# Reading a nanobody interface on the toxin RelE

The target is the addiction module toxin RelE from Bacteroidota, possibly a single domain of it: MSFNINYTPFFEKEFKKLYKKHRSLKDDLNKLINQLAENPQAGESIGNDCYKIRMSISSKGKGKSGGARIITHVKFVNEKVFLVSIYDKSDISTIAEEQILIRLQNIK

The starting nanobody is: EVQLVESGGGVVQPGGSLRLSCAASGFTSSIRTMYWYRQAAGIERELIASISLFGITLYVDSVKGRFTISRDNSENTMYLQMNSLRAEDTGLYYCAKSSDPDGSSLNLRNKGNLVWGQGTLVTVSS

Structure prediction before any mutation:
């Protein structure tokens, strides 16, 4: 039994922007989706049933710092994990809590 | 309010190719993730591929590398290119979208909240 992995419009827009820069990103995300389906609480808890998980960007060279970060939100009762945000750590250090809370308003 | 119509099914020999289309009409601005399911005789409908609004895709292992899902948002049409077809690919192929408000799941584990097309039959026989 595995969790459904859902994405938000915010995540989709950010993913599309990053994919233009990083050709491996679809494959990288597919690997993470399989992991999240079996381990919905993967990553560091950041409150509000949200987690921050690291994802390597395979098309970046070895030794590149950061890779991508994905913010998730888990609804255990519905067995769903929502992908709330994705960003490259080299572009921004983190996403503000206020922005996360705004995005959560669209999750039922 | 959204209608989905599949086309492109037919009879093909093993190793052959087919291209399925799914045309959407009605309230198409509500469509986010679209799905291809298939149903073989005696088996429940199974998800085989999904594609998000911005082109994030997921495939089940049995079709990965042989099938390619794509979509044209300006035409409200989704496609499934099926190559290297095998006898076990025989079945009814359904286009679907979620009726859930969050309509965005890539790895949908249940079918209860989907809007379905009528299906198109694919037969792979020698």
């Amino acid at each position: 039994m595995s969790f459904n992995i859902n994405y938000t419009p915010f995540f989709e827009k950010e993913f599309k922007k990053l994919y233009k820069k990083h050709r491996s990103l679809k494959d990288d995300l597919n690997k993470l989706i399989n992991q999240l389906a079996e381990n919905p609480q993967a990553g560091e808890s950041i409150g509000n049933d949200c987690y921050k998980i690291r994802m390597s960007i395979s098309s970046k060279g070895k030794g590149k710092s950061g890779g991508a970060r994905i913010i998730t939100h888990v609804k255990f009762v519905n067995e769903k994990v929502f992908l709330v945000s994705i960003y490259d750590k080299s572009d921004i250090s983190t996403i503000a809590e206020e922005q996360i809370l705004i995005r959560l308003q669209n999750i039922k | 309010e959204v209608q989905l119509v599949e086309s492109g099914g037919g009879v093909v020999q093993p190793g052959g190719s087919l291209r399925l289309s799914c045309a959407a009409s009605g309230f198409t601005s509500s469509i986010r993730t679209m799905y291809w399911y298939r149903q073989a005789a005696g088996i429940e409908r199974e998800l085989i591929a999904s594609i998000s609004l911005f082109g994030i895709t997921l495939y089940v292992d049995s079709v990965k590398g042989r099938f390619t899902i794509s979509r044209d948002n300006s035409e409200n049409t989704m496609y499934l290119q099926m190559n290297s077809l095998r006898a076990e690919d025989t079945g009814l192929y359904y286009c679907a979208k979620s009726s859930d408000p969050d309509g965005s799941s890539l790895n949908l584990r249940n079918k209860g909240n989907l809007v379905w097309g009528q299906g198109t039959l694919v037969t792979v026989s020698s």

The site combines a strand of the target, N4 to Y7, with helices carrying F11, E12, F15 and K26 to A37. The nanobody's CDR3 lies along the strand, while its CDR2 faces the helices. Numbering is sequential along each chain, without an antibody scheme.

Every structure and every shift in binding here is computed, and none has been checked by experiment. Each variant is made from, and compared with, the parent sequence, meaning the best design so far. Residues belong to the nanobody unless marked as the target's.

## CDR3 and its neighbours along the strand

Q: What happens with T33->W + S105->H, in CDR1 and CDR3?

A: Predicted affinity falls sharply. In the parent, T33 hydrogen-bonds to target Y7, and S105 to target I5 and N6. The variant cannot be placed reliably. Two bulky rings may crowd the strand, but their effects cannot be separated.

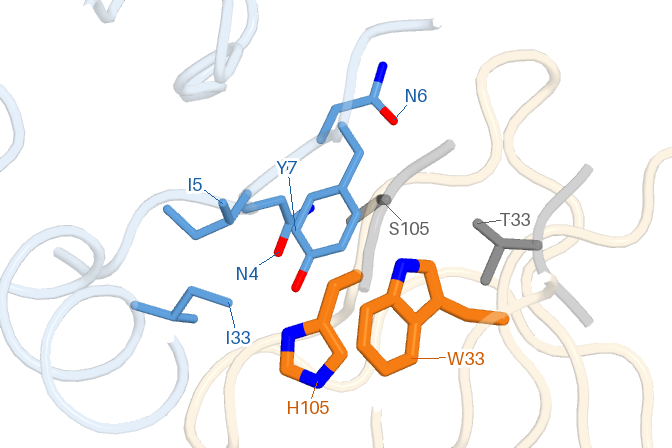
T33->W + S105->H near target I5, N6 and Y7, with old side chains gray, new ones orange and target residues blue. These views use one predicted model apiece and draw its polar contacts as dashes; the description keeps to bonds found in a majority of the models.

Q: How does L106->A + R109->K fare in CDR3?

A: It is far superior by the score and becomes the parent sequence. A106 keeps the backbone bond to target I5 and contact with target Y7, giving up target I33. K109 only grazes target S2 and N4, without arginine's salt bridge to target E79. Elsewhere T33 loses its bond, but S52 gains one to target E12, and I56 settles against target Y7 and F11. CDR2 may therefore seat better, though neither mutation can claim the credit alone.

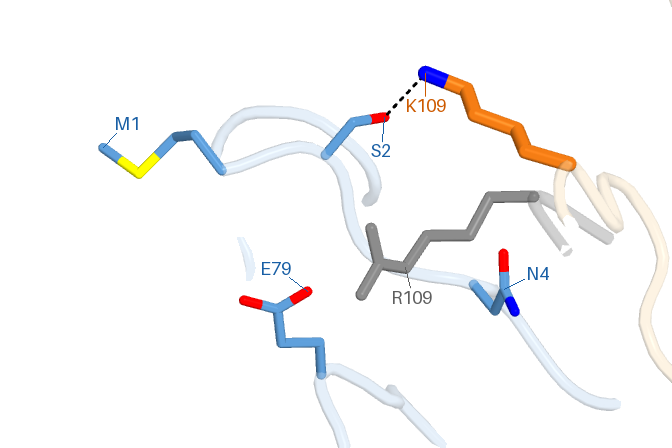
R109->K beside target S2, N4 and E79.

Q: What about L58->V in CDR2 together with S104->M in CDR3?

A: The pair is predicted to destabilize the complex greatly. L58 rests against target N30 and I33, whereas the shorter valine hardly reaches the surface. M104 keeps the backbone pairing with target Y7 and meets target P9, but lacks serine's hydroxyl bond. Either loss could matter.

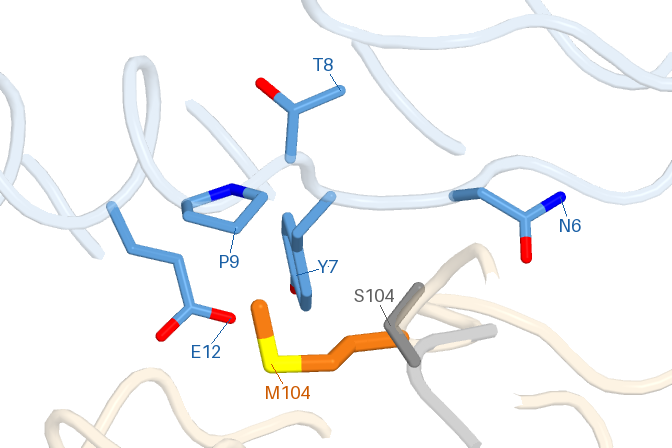
S104->M near target Y7 and P9.

Q: Where does D102->I + S104->D, which moves a negative charge along CDR3, lead?

A: Predicted affinity falls. Isoleucine cannot make D102's hydrogen bond to target N6. D104 retains the backbone pairing but sits near target E12, where like charges probably repel. Framework K64 also loses its salt bridge to target D27.

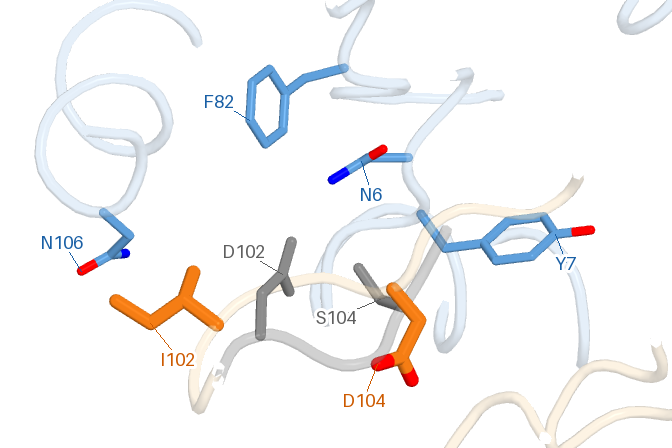
D102->I + S104->D with target N6, Y7 and N106.

Q: Does L108->P, at the fringe of the CDR3 contact, matter?

A: Yes, the variant is far inferior by the score. Both residues merely brush target N4, so direct contacts do not explain it. Proline restricts the backbone and may shift how the binder sits, since S52, I56 and L58 each lose a contact.

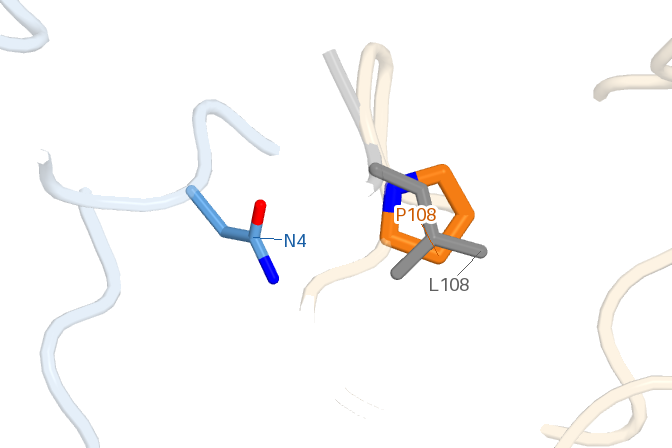
L108->P next to target N4.

Q: What does S105->L do in CDR3?

A: Predicted affinity drops steeply. Serine only skims the strand, while leucine pairs with the backbone of target I5 and lies against target I5, Y7 and I33. However, the binder moves, parting S52 from target E12 and I56 from target Y7 and F11. The local gain seems to come at CDR2's expense.

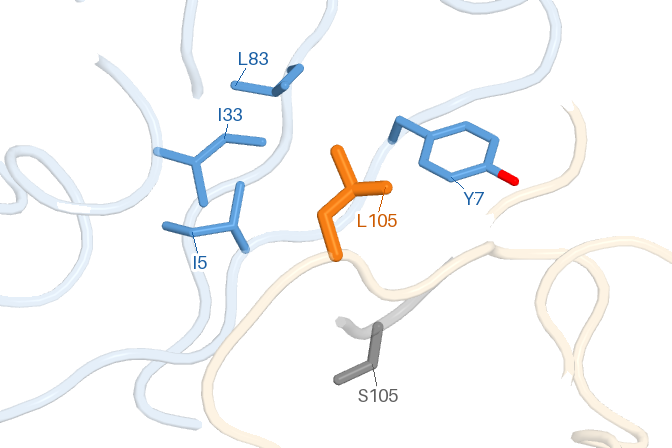
S105->L near target I5, Y7 and I33, with the old binder overlaid on the new pose.

## The helices and the edge of the strand

Q: What follows from L58->G in CDR2?

A: The modelled complex is strongly destabilized. Glycine has no side chain to replace leucine's contact with target N30 and I33. Because this mutation comes alone, it suggests that covering this helix matters.

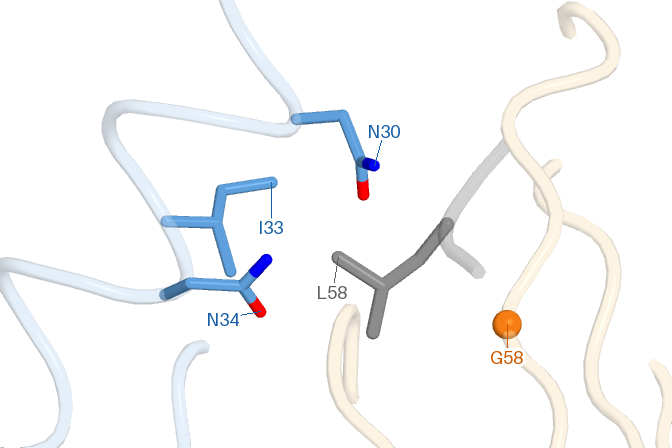
L58->G opposite target N30, I33 and N34.

Q: And F54->Y, which adds a hydroxyl in CDR2?

A: Predicted affinity is essentially unchanged, and the parent stays. Tyrosine still lies against target E12, adding a backbone bond to it and contact with target K16. Losses elsewhere, including I56 against target F11, may cancel these gains.

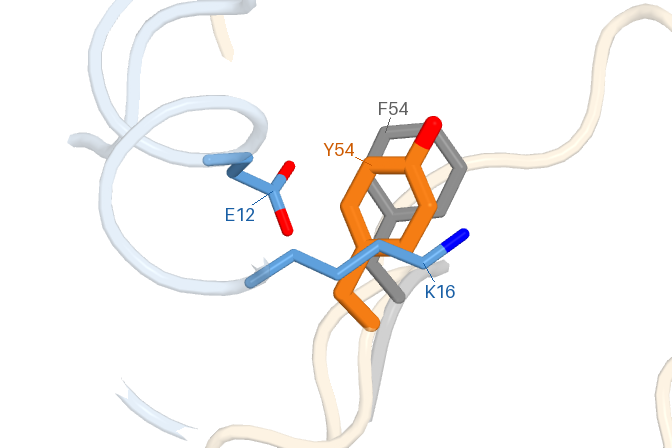
F54->Y beside target E12 and K16.

Q: How does CDR3 respond to N107->R?

A: The variant is inferior by the score. Asparagine's compact amide hydrogen-bonds to the backbone of target F3 and I5. The longer arginine bonds to target N34 instead, apparently a poor trade for that hold on the strand.

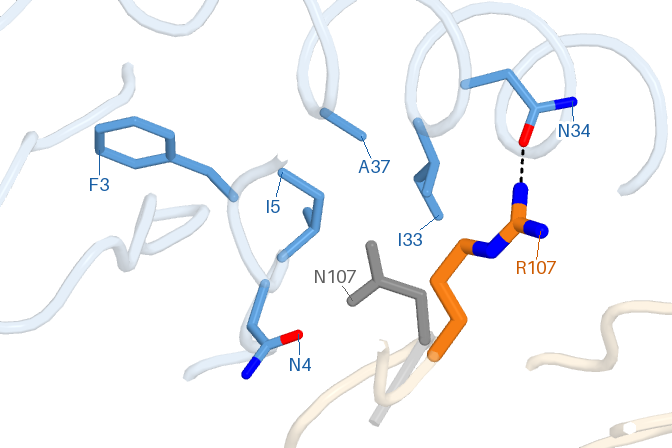
N107->R among target F3, I5 and N34.

## CDR2 and the aromatic patch

Q: What is the effect of I56->R?

A: Predicted affinity falls a long way. I56 nestles among target Y7, F11, E12 and F15. No dependable pose emerges for the variant, but a long, charged side chain plausibly suits this largely aromatic patch badly.

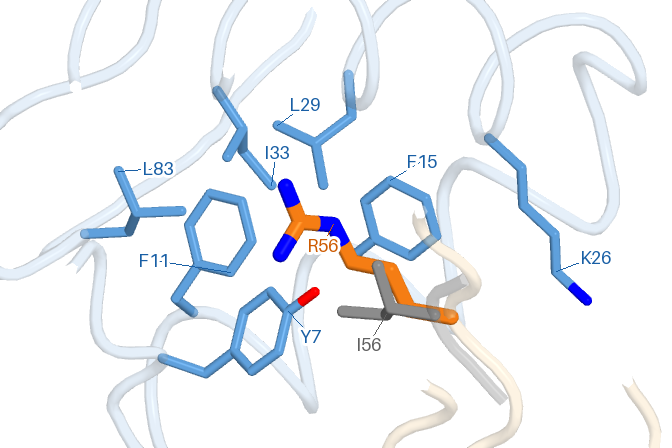
I56->R overlaid on the earlier pose, near target Y7, F11 and F15.

Q: What about the opposite charge there, in I56->D + Y59->R?

A: This too is far inferior by the score, and its placement is uncertain. Burying aspartate where isoleucine sat would probably be costly. Y59 bonds to target N30 through its backbone in the parent, and its share of the result is unknown.

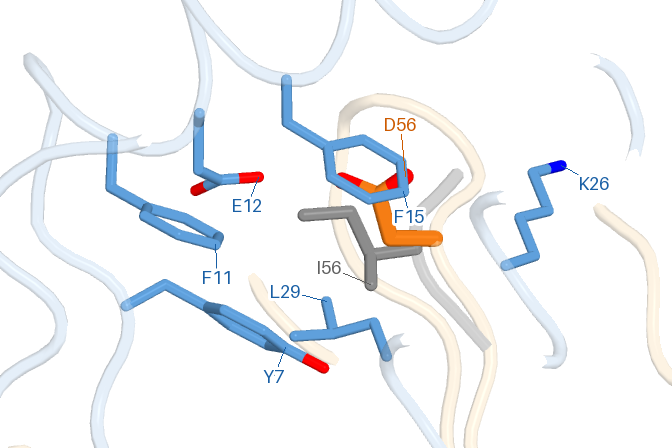
I56->D overlaid on the earlier pose, near target Y7, F11 and E12.

Q: How does the conservative pair I56->L + T57->S compare?

A: It is predicted to destabilize the complex. Leucine touches target Y7 and K26 but leaves target F11, E12 and F15, while S57 loses threonine's faint contacts. The patch may select for shape as well as hydrophobicity.

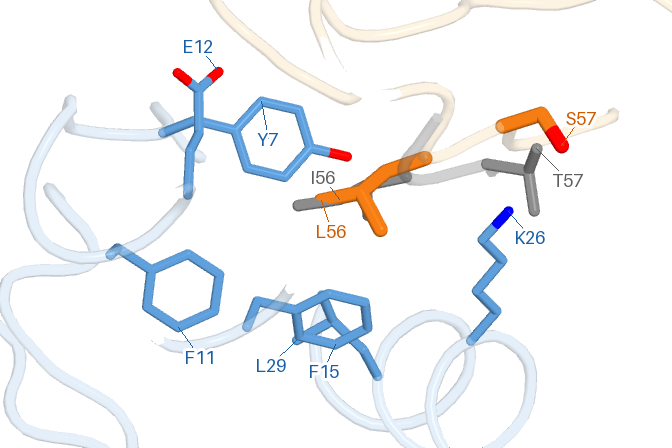
I56->L + T57->S with target Y7, F11, F15 and K26.

Q: What comes of S52->F, also in CDR2?

A: A large fall in predicted affinity. Serine fits against target Y7 and hydrogen-bonds to target E12. Phenylalanine cannot make that bond and may not fit, although the model offers no trustworthy pose to check.

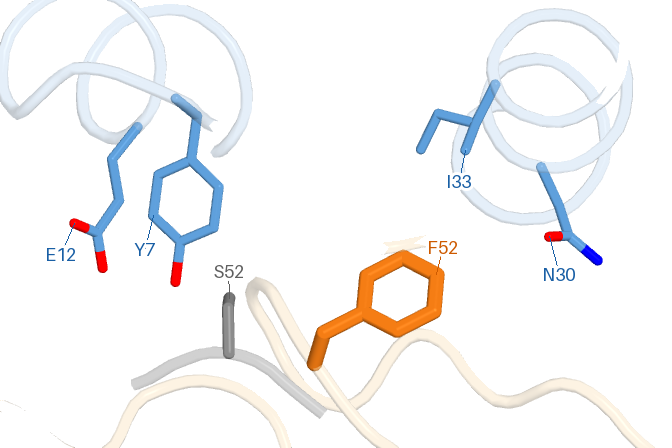
S52->F near target Y7 and E12.

## Both loops around target Y7

Q: What does F54->G + S104->T bring, with one mutation in each loop?

A: Predicted affinity rises, and this becomes the parent sequence. G54 replaces the ring's contact with target E12 by a backbone hydrogen bond. T104 keeps serine's bonds to target Y7, leans against that residue and bonds to target N6. Threonine's extra methyl beside a retained hydroxyl may help, but neither mutation is tested alone.

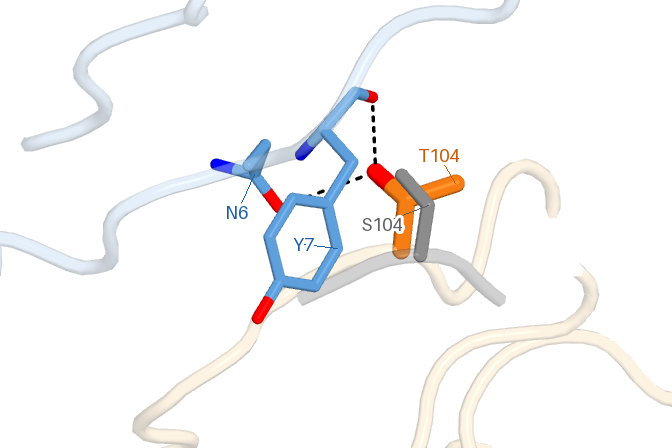
S104->T beside target N6 and Y7.

Q: How does S52->N + G55->Q play out in CDR2?

A: By the score it is much inferior. S52's contacts with target Y7 and E12 disappear, as does G55's backbone bond to target K26. Neither replacement finds a lasting partner, and the binder shifts. This turn may need small residues at these positions.

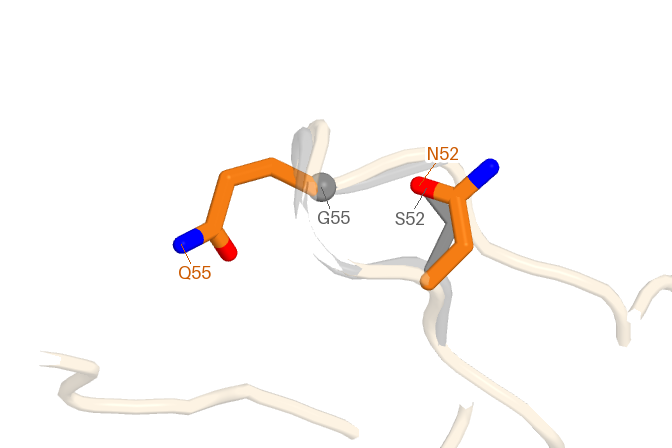
S52->N + G55->Q, with the old binder overlaid on the new pose and no target residue near enough to draw.

Q: What happens with I56->W + S105->G?

A: Severe destabilization is predicted, with no reliable placement. Tryptophan may be too large for isoleucine's aromatic niche. Glycine also removes the serine side chain near target N4, so the cause remains open.

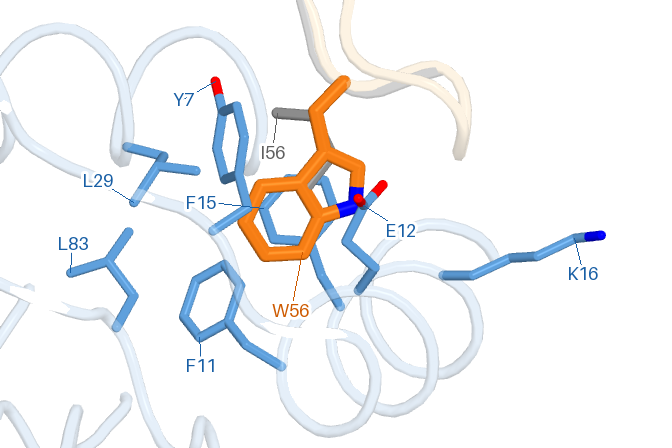
I56->W overlaid on the earlier pose, among target Y7, F11 and F15.

## The surface around target I33

Q: What does L58->Y do in CDR2?

A: It is predicted to stabilize the complex and is carried into the parent sequence. Tyrosine preserves leucine's contact with target N30 and I33, then extends to target N34 and hydrogen-bonds to it. A ring with a polar tip appears to suit this mixed surface, despite some contacts lost elsewhere.

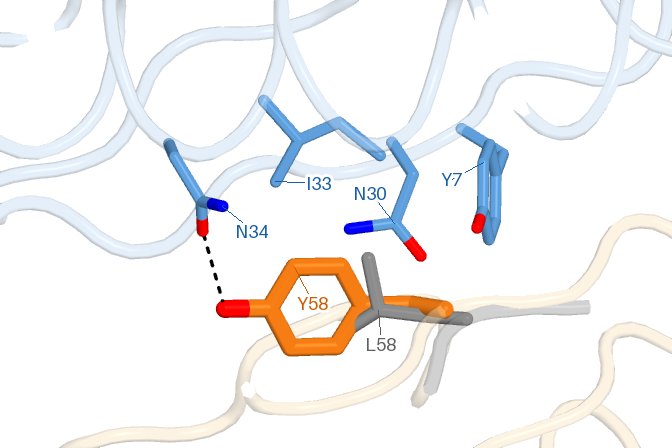
L58->Y against target N30, I33 and N34.

Q: And A106->I + N107->S in CDR3?

A: Predicted affinity falls heavily. I106 makes the same contacts as alanine, whereas S107 loses the bonds to target F3 and I5 and the contact with target I33. T104's backbone pairing with target Y7 also goes. The contacts point toward position 107, though added bulk at 106 could contribute.

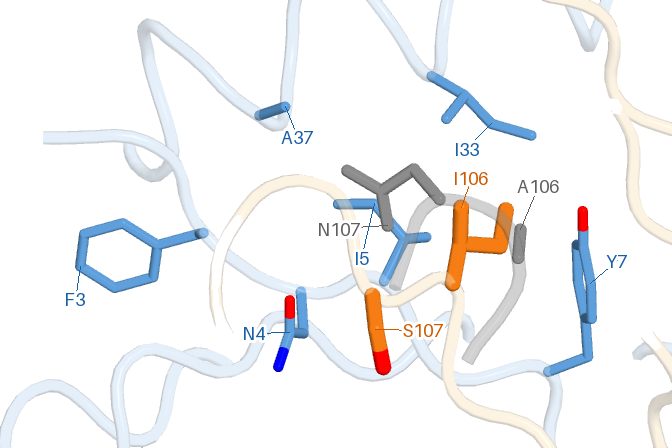
A106->I + N107->S near target F3, I5, Y7 and I33.

Q: How does L53->R + Y58->I fare in CDR2?

A: It is inferior by the score. Position 53 only grazes target E12 with either side chain. I58 still covers target N30 and I33 but no longer reaches target N34, which is the likelier cause.

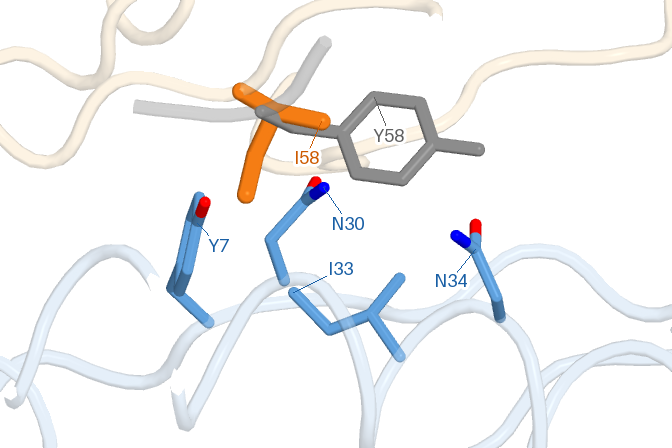
Y58->I facing target N30, I33 and N34.

## The whole interface

The best design carries F54->G + L58->Y + S104->T + L106->A + R109->K. It is far superior to the start by the score, and its interface is modelled with confidence.

Its sequence is: EVQLVESGGGVVQPGGSLRLSCAASGFTSSIRTMYWYRQAAGIERELIASISLGGITYYVDSVKGRFTISRDNSENTMYLQMNSLRAEDTGLYYCAKSSDPDGTSANLKNKGNLVWGQGTLVTVSS

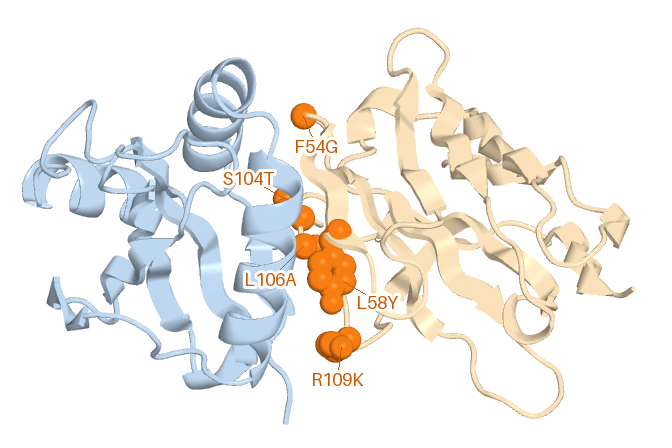
The final complex, with the target pale blue, the binder pale orange and side chains that differ from the start as orange spheres.

On the helices, the predictions favor isoleucine at 56 against target Y7, F11 and F15, a small hydrogen-bonding serine at 52 for target E12, and tyrosine at 58 spanning target N30, I33 and N34. Glycines at 54 and 55 supply backbone bonds.

Along the strand, they favor backbone pairing from 104 and 106, with asparagine at 107 holding target F3 and I5. A small hydroxyl-bearing residue at 104 and alanine at 106 look suitable, although that evidence comes from paired mutations.

They disfavor charge or great bulk at 56, larger residues at 52 and 105, short ones at 58, proline at 108 and probably an acid near target E12. New contacts in one loop appear to be worth little when they unseat the other.